A nanobody on an FeS cluster biogenesis domain, one change at a time

The surface we are looking at mixes greasy and charged side chains. Part of it is a helix with exposed phenylalanine and leucine, part is strands offering backbone for pairing, and acidic and lysine residues are scattered around both. The target is an FeS cluster biogenesis domain-containing protein from Clostridia, and the binder is a nanobody, a single antibody domain. Everything here, structures and outcomes alike, comes from a structure prediction model; none of it was measured.

The target sequence reads: MKVIASREAIEYLKDYLKDKEKNAVRFQLCEVCCGTAEMEMVYDRQKDDDECYELEGIKFVASKDFSFLVGNVYIEKTEHGVDIKKNYNY

The starting nanobody reads: QVQLQESGGGLVQAGGSLRLSCAASGSISDLHAVDWDRQAPGKQRELVATILSDGGIRYADSVKGRFTISRDNAKNTVYLQMNSLKPEDTAVYYCNAYRFDRGGRLKAYWGQGTQVTVSS

Folding the sequences together gives this model.
Amino acid sequence: MKVIASREAIEYLKDYLKDKEKNAVRFQLCEVCCGTAEMEMVYDRQKDDDECYELEGIKFVASKDFSFLVGNVYIEKTEHGVDIKKNYNY
Amino acid sequence: QVQLQESGGGLVQAGGSLRLSCAASGSISDLHAVDWDRQAPGKQRELVATILSDGGIRYADSVKGRFTISRDNAKNTVYLQMNSLKPEDTAVYYCNAYRFDRGGRLKAYWGQGTQVTVSS
């Protein structure tokens, strides 16, 4: 797993997480309904068996299996926080 | 929407083999990944094997060397070959498909599963 984030997303996360006990960004599946799920970001602590990607002091974590599944994650700043975006640029 | 149909489950003696099949609606070439997971009674669902669209493969430690995941794009099907089966492999096995939506968010889909029972 690798994380690619806009400058604005990095600065938002640094400020948001600086005083948090749950200071890592976790990627995981969240069951939605009817045999389906969607990838989500949650704030959590790093666990001993996590894969961790550190970007400018921000910890991005996932289980080994999910890290293998998802590959690269692209994060952008939104009006109210940050969200996952696929970068199809160039 | 991806619809999946699992088949190939059944009752088998320990040391035996089974081959599970997962047929997908639509083309599996549009999928980012397909995997198998399983759930035994009273246990949490656990990942068994994953195959990525680029050919990357990963197994759970508990099945490594005994199970083989493969895909056949012409038949639009993913397989799980299960050899040297143990009673601990008894579970409902689910095929899961994964696709990135246009916004880059991973979506997952799975069916109702197929029962595998391994007797001692």

Numbering simply runs along each chain as shown, not by an antibody scheme. In the starting model, the binder's third loop (CDR3) lies along the target's strands. The backbones of binder residues L106 and A108 and of framework residue W110 hydrogen-bond with the backbones of target M39, A37 and G35. Binder R105 forms salt bridges with target E38 and D83. On the helix side, binder H32, T50, L52, R58 and Y98 gather around target F68, L69 and D65. Each variant changes the best design so far, the incumbent, and replaces it only if predicted to be better.

We begin in CDR2 with R58K. Binder R58 packs on target K64 and F68 and forms a salt bridge with target D65. The interface with the target after R58K is plausibly as stable as before, and the incumbent stays. K58 keeps the salt bridge and the packing on F68 but loses K64, while binder R105 no longer packs on E38. Lysine carries the same positive charge, which probably explains why so little changes.

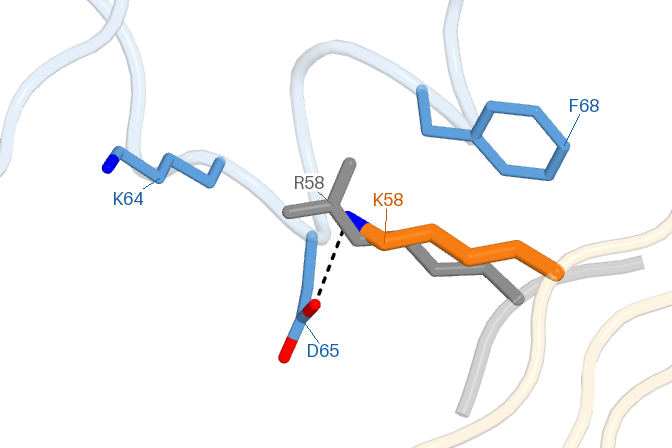
Close-up of R58K, with the old side chain in gray, the new one in orange and target residues K64, D65 and F68 in blue. Throughout, dashed lines are the polar contacts of just the one model drawn; the text follows the consensus of the predictions, so the two can differ.

Next comes a double change in CDR3, F100P/D101P. Binder F100 only grazes target V70, and D101 has no steady contact with the target. The F100P/D101P variant is likely to bind the target far less avidly than the incumbent, which is kept. The model cannot place either proline with confidence, so there are no new contacts to read. Proline is rigid, and two in a row may keep the loop from settling.

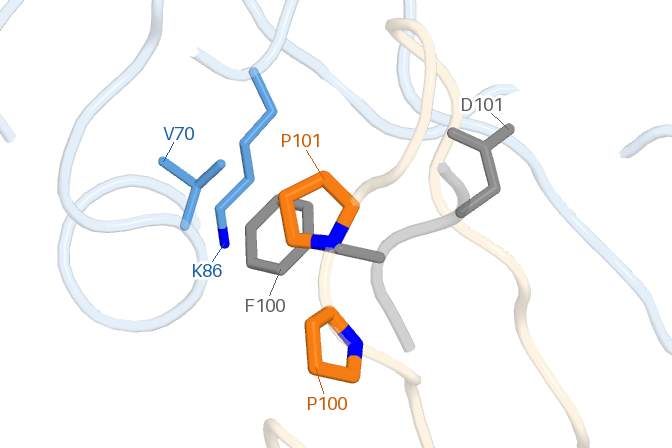
Close-up of F100P/D101P laid onto the earlier design's pose, with target residues V70 and K86.

Further along the same loop we try G104W. Binder G104 makes only light contact with target I84, K85 and K86. The variant's affinity for the target is estimated to be far lower than that of the incumbent, so the change is dropped. The tryptophan has no reliable position in the model. A likely reason is size: glycine has no side chain, and the largest one of all may not fit in its place.

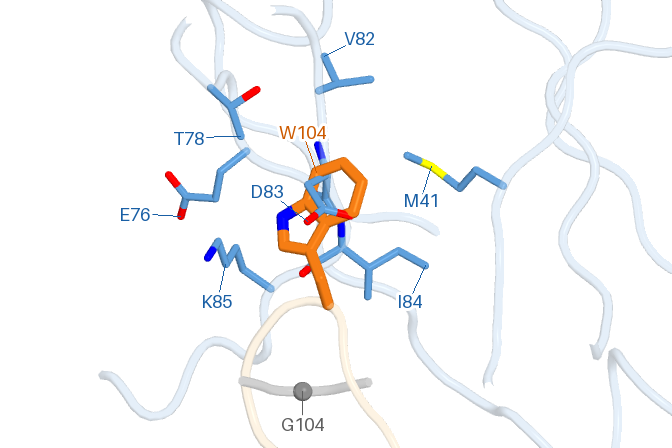
Close-up of G104W laid onto the earlier design's pose, with target residues M41, E76, T78, V82, D83, I84 and K85.

Now CDR1, with H32V. The side chain of binder H32 hydrogen-bonds to the backbone of target L69 and also packs on that leucine. The interface with the target after H32V is plausibly far less stable, and the incumbent stands. V32 makes no steady contact, the whole pose shifts, and binder R58 loses its packing on K64. Valine's side chain cannot hydrogen-bond, which probably matters here.

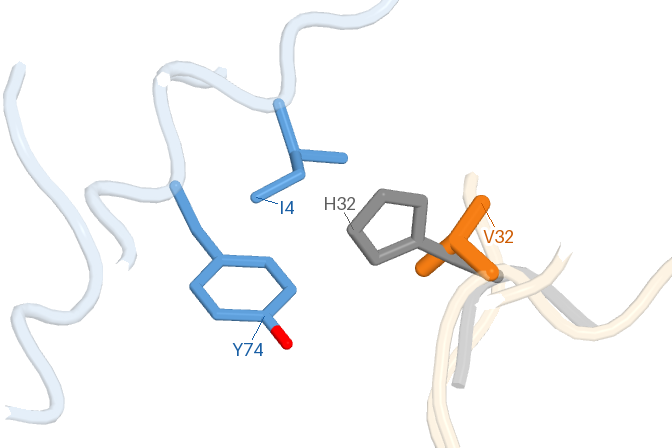
Close-up of H32V with the old binder laid onto the new pose, and target residues I4 and Y74.

Back in CDR3, the next variant is Y98D. Binder Y98 packs on target L69. The Y98D variant is likely to bind the target far less avidly than the incumbent, and is not carried forward. The model gives no trustworthy placement for D98. Swapping an aromatic ring for a small charged group beside a leucine plausibly costs the greasy contact.

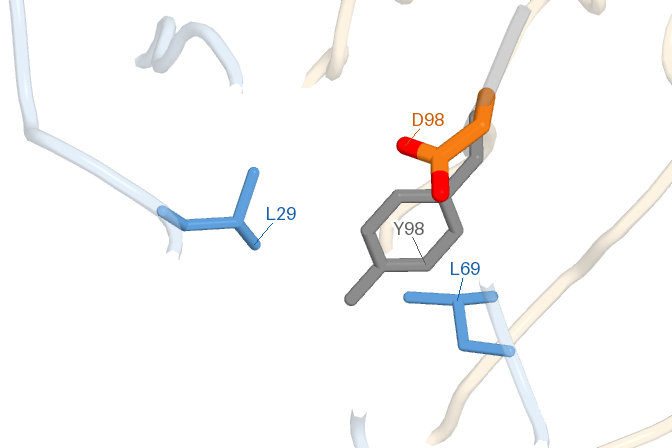
Close-up of Y98D laid onto the earlier design's pose, with target residues L29 and L69.

We return to position 32 with a companion in CDR2: H32Y/G56S. Binder H32 has its hydrogen bond to the L69 backbone and its packing on L69, while G56 just brushes target F68. The variant's affinity for the target is estimated to be lower than that of the incumbent, which remains in place. Yet Y32 keeps the hydrogen bond and the packing on L69 and adds N89, and S56 now packs on F68. The one listed loss is R105's packing on E38. These contacts don't account for the decline, and the two changes can't be separated.

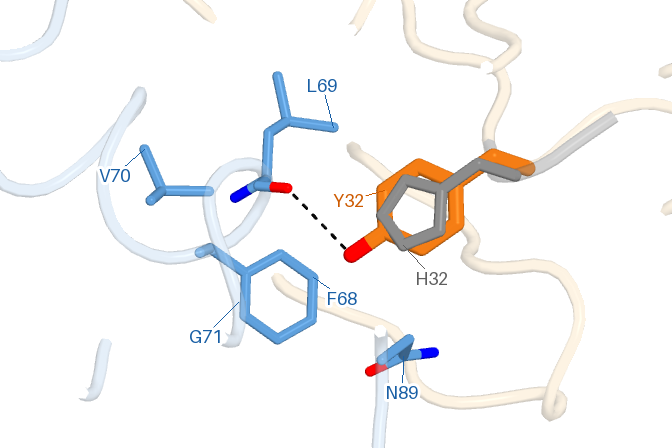
Close-up of H32Y, with target residues F68, L69, V70, G71 and N89.

The next variant is L106N. Binder L106 packs on target M39, F66 and L69, and its backbone pairs with that of M39. The interface with the target after L106N is plausibly far less stable, so L106 is retained. N106 cannot be positioned confidently. Asparagine is polar where leucine was greasy, a poor match for three hydrophobic neighbors.

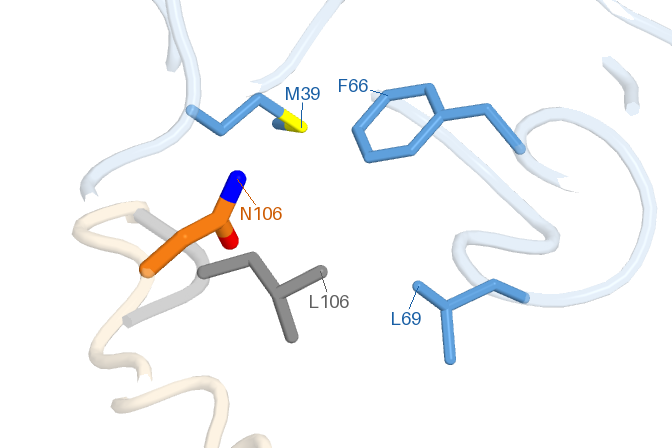
Close-up of L106N laid onto the earlier design's pose, with target residues M39, F66 and L69.

Another pair follows, L52P/Y98N. Binder L52 packs on target F68 and L69, and Y98 packs on L69. The L52P/Y98N variant is likely to bind the target far less avidly than the incumbent, which we keep. Neither new residue gets a dependable position. Both changes remove hydrophobic side chains of some size from the L69 area, a plausible cause, though the pair doesn't say which matters more.

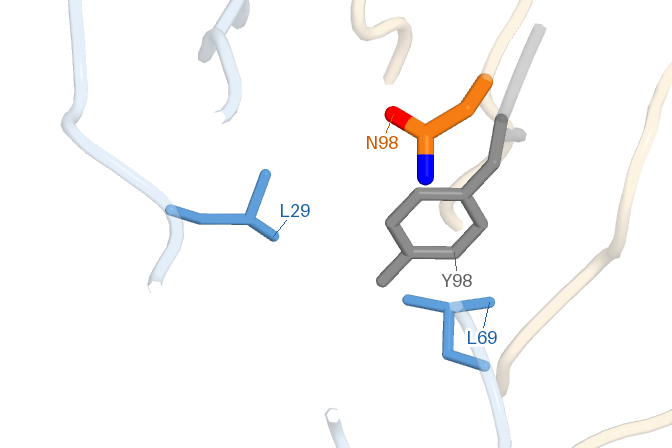
Close-up of Y98N laid onto the earlier design's pose, with target residues L29 and L69.

Then R102S/G103P, in the CDR3 loop. Binder R102 lightly touches target Y88, and G103 lightly touches I84, K85 and K86. The variant's affinity for the target is estimated to be lower than that of the incumbent, and both changes are set aside. S102 and P103 each make only slight contact with D83, and the binder shifts. Binder A33 now packs on K86, R45 packs on F68, and R58 hydrogen-bonds to the backbone of Y88. In exchange, H32 loses its hydrogen bond to L69, L47 its packing on D65 and T50 its packing on F68. Those losses may outweigh the gains.

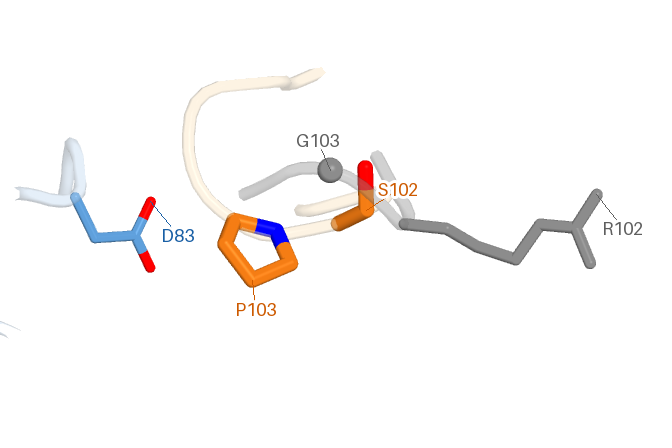
Close-up of R102S/G103P with the old binder laid onto the new pose, and target residue D83.

The next pair is L52R/F100W. Binder L52 packs on target F68 and L69, while F100 barely reaches V70. The interface with the target after L52R/F100W is plausibly more stable, and this variant becomes the incumbent. R52 packs on F68 and its side chain hydrogen-bonds to the F68 backbone. W100 packs on M39, V70 and Y90, and H32 gains a hydrogen bond to the V70 backbone. Tryptophan's larger aromatic surface probably helps it reach more neighbors, but the pair leaves the credit shared.

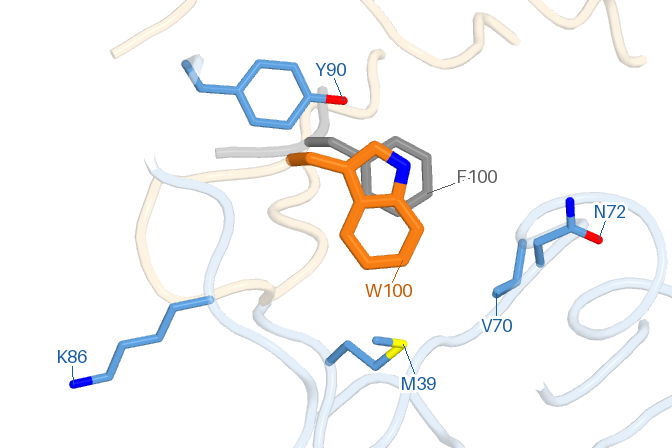
Close-up of F100W, with target residues M39, V70, N72, K86 and Y90.

On this new background we test H32I. Binder H32 now hydrogen-bonds to the backbones of both target L69 and V70. The H32I variant is likely to bind the target far less avidly than the incumbent, so H32 stays. I32 only skims those two residues. R58 gains a hydrogen bond to the K64 backbone, and R105 stops packing on E38. As with valine, a greasy side chain can't replace the hydrogen bonds, which is the likeliest reason.

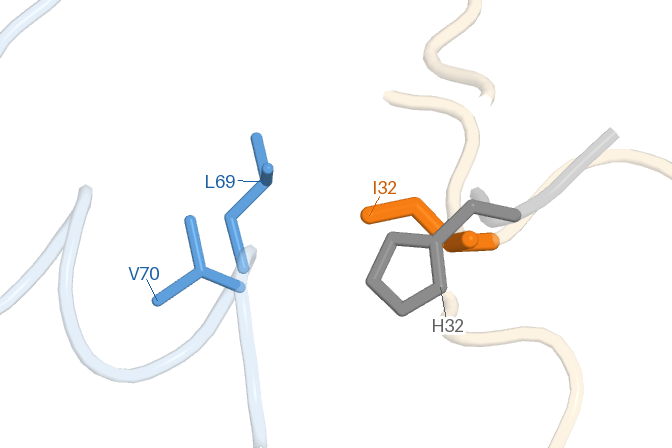
Close-up of H32I, with target residues L69 and V70.

D35S sits at the end of CDR1, where binder D35 has no steady contact with the target. The variant's affinity for the target is estimated to be higher than that of the incumbent, and D35S is carried forward. S35 has no steady contact either, and the only listed difference is that A108 no longer packs on A37. The contacts don't explain the gain. Removing a negative charge might suit the binder itself, but that is a guess.

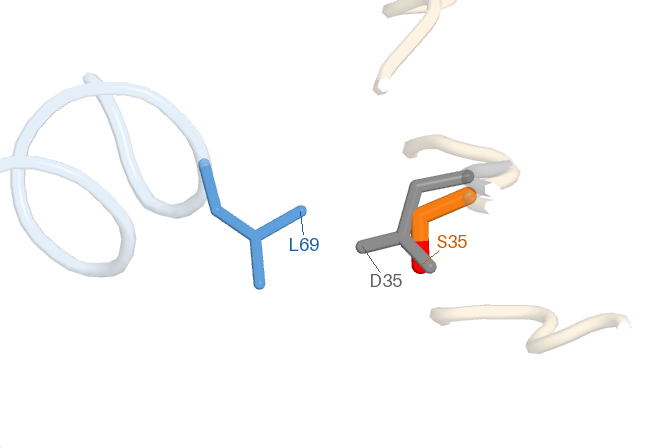
Close-up of D35S, with target residue L69.

Now G103D. Binder G103 lightly touches target I84, K85 and K86. The interface with the target after G103D is plausibly as stable as before, and the incumbent is unchanged. D103 has the same light contacts, and R105 loses its packing on I84. An acid near two lysines might be expected to help, but no salt bridge appears.

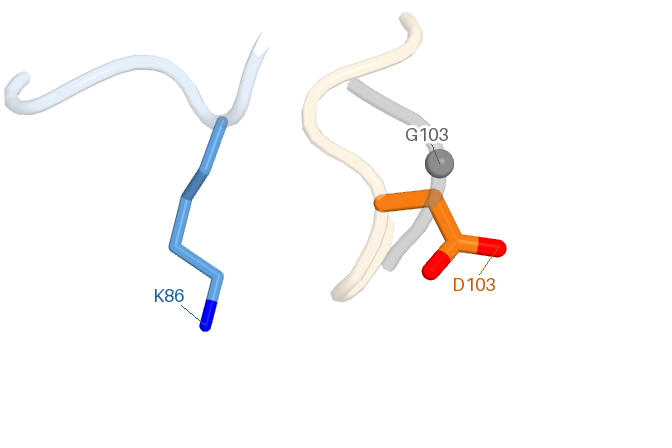
Close-up of G103D, with target residue K86.

Two neighbors change together in G104K/R105K. Binder G104 lightly touches target I84, K85, K86 and N87; R105 packs on E38 and I84 and forms a salt bridge with D83. The G104K/R105K variant is likely to bind the target about as well as the incumbent, which holds its place. K104 packs on K85, but K105 merely grazes E38 and the salt bridge is gone. W100 trades V70 for V73 and I84, and T50 adds L69. R102 loses its backbone pairing with N87, and L106 its packing on F66. Gains and losses may roughly cancel.

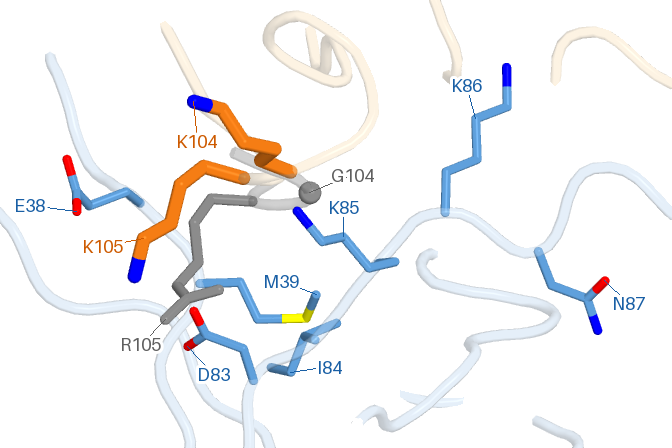
Close-up of G104K/R105K, with target residues E38, M39, D83, I84, K85, K86 and N87.

R52V revisits CDR2. Binder R52 packs on target F68 and hydrogen-bonds to its backbone. The variant's affinity for the target is estimated to be close to that of the incumbent, and R52 is kept. V52 still packs on F68 without the hydrogen bond. R105 gains a hydrogen bond to the M39 backbone but loses I84, and R102 loses its pairing with N87. The retained greasy contact may be enough at this position.

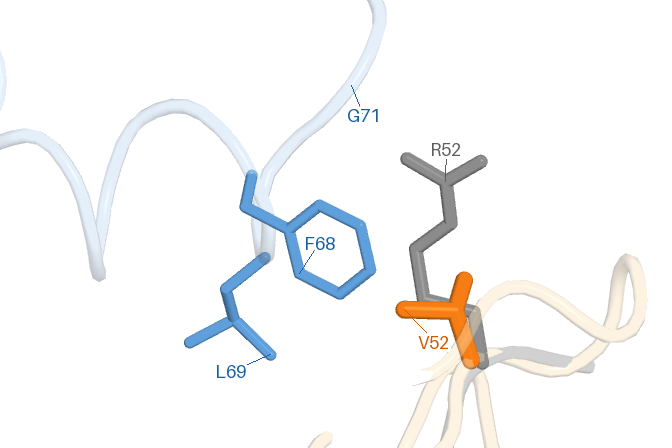
Close-up of R52V, with target residues F68, L69 and G71.

The next pair is G104R/L106V. Binder G104 has its light contacts with target I84, K85, K86 and N87, while L106 packs on M39, F66 and L69 and pairs with the M39 backbone. The interface with the target after G104R/L106V is plausibly far less stable, and the incumbent remains. R104 forms a salt bridge with D83 and packs on I84, and R58 gains a salt bridge with target E51 and a hydrogen bond to the K64 backbone. V106 keeps the backbone pairing and M39 but loses F66 and L69. R105 loses E38 and I84, and R102 loses N87. Valine's smaller side chain may be part of the problem, though the pair can't prove it.

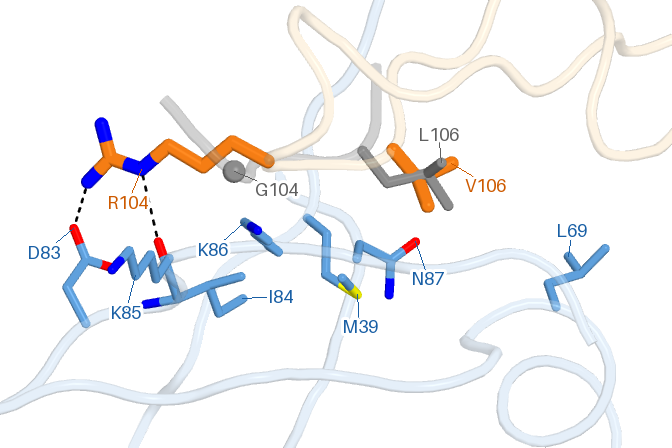
Close-up of G104R/L106V, with target residues M39, L69, D83, I84, K85, K86 and N87.

Finally, R52M/G104H. Binder R52 packs on target F68 and hydrogen-bonds to its backbone; G104 has the same light contacts as before. The R52M/G104H variant is likely to bind the target about as well as the incumbent, which is not replaced. M52 packs on F68 and L69, and H104 packs on K85. T50 gains L69, and W100 swaps V70 for V73 and K85. R102 loses N87, and R105 loses I84. Methionine's greasy contacts may make up for the missing hydrogen bond.

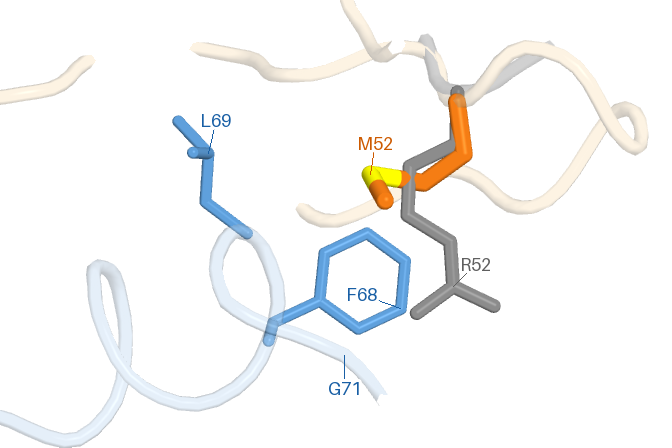
Close-up of R52M, with target residues F68, L69 and G71.

The best design overall is therefore the start plus L52R/F100W and D35S, predicted to bind better than the starting nanobody, with moderate confidence in the modelled interface.

The final nanobody reads: QVQLQESGGGLVQAGGSLRLSCAASGSISDLHAVSWDRQAPGKQRELVATIRSDGGIRYADSVKGRFTISRDNAKNTVYLQMNSLKPEDTAVYYCNAYRWDRGGRLKAYWGQGTQVTVSS

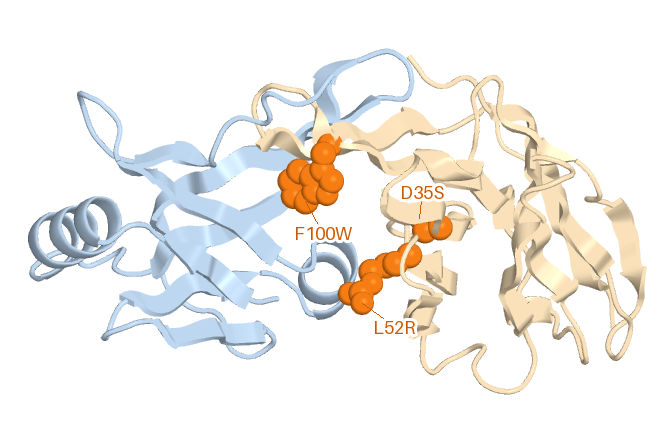
The whole final complex, target in pale blue and binder in pale orange, with the side chains that differ from the start as orange spheres.

So what does this target want from a binder? The predictions favor a side chain at position 32 that can hydrogen-bond to the backbone around target L69. Histidine does best there; valine and isoleucine fare far worse, and tyrosine, tried only alongside G56S, keeps the bond yet still falls short. At 98 they favor an aromatic residue against L69, since aspartate alone is strongly disfavored. At 106 they favor leucine, which fills the space among M39, F66 and L69. Asparagine fails there, and valine is doubtful, having been tried only with G104R.

Other positions are more forgiving. Position 52 accepts arginine, valine or, alongside G104H, methionine, all of which pack on F68. Position 58 wants a positive charge facing D65, and lysine serves about as well as arginine. The R105 salt bridge with D83 looks dispensable, at least when G104K accompanies its loss. Tryptophan at 100 is promising but was never tested apart from L52R, and serine at 35 is favored for reasons the contacts don't show.

As for what to avoid, the predictions warn against tryptophan at 104, although lysine and histidine are tolerated there in pairs. They also give no encouragement to prolines in CDR2 or CDR3, though every proline came with another change. And a new salt bridge is no guarantee: R104 gains one with D83 in a variant that is still predicted to be much weaker.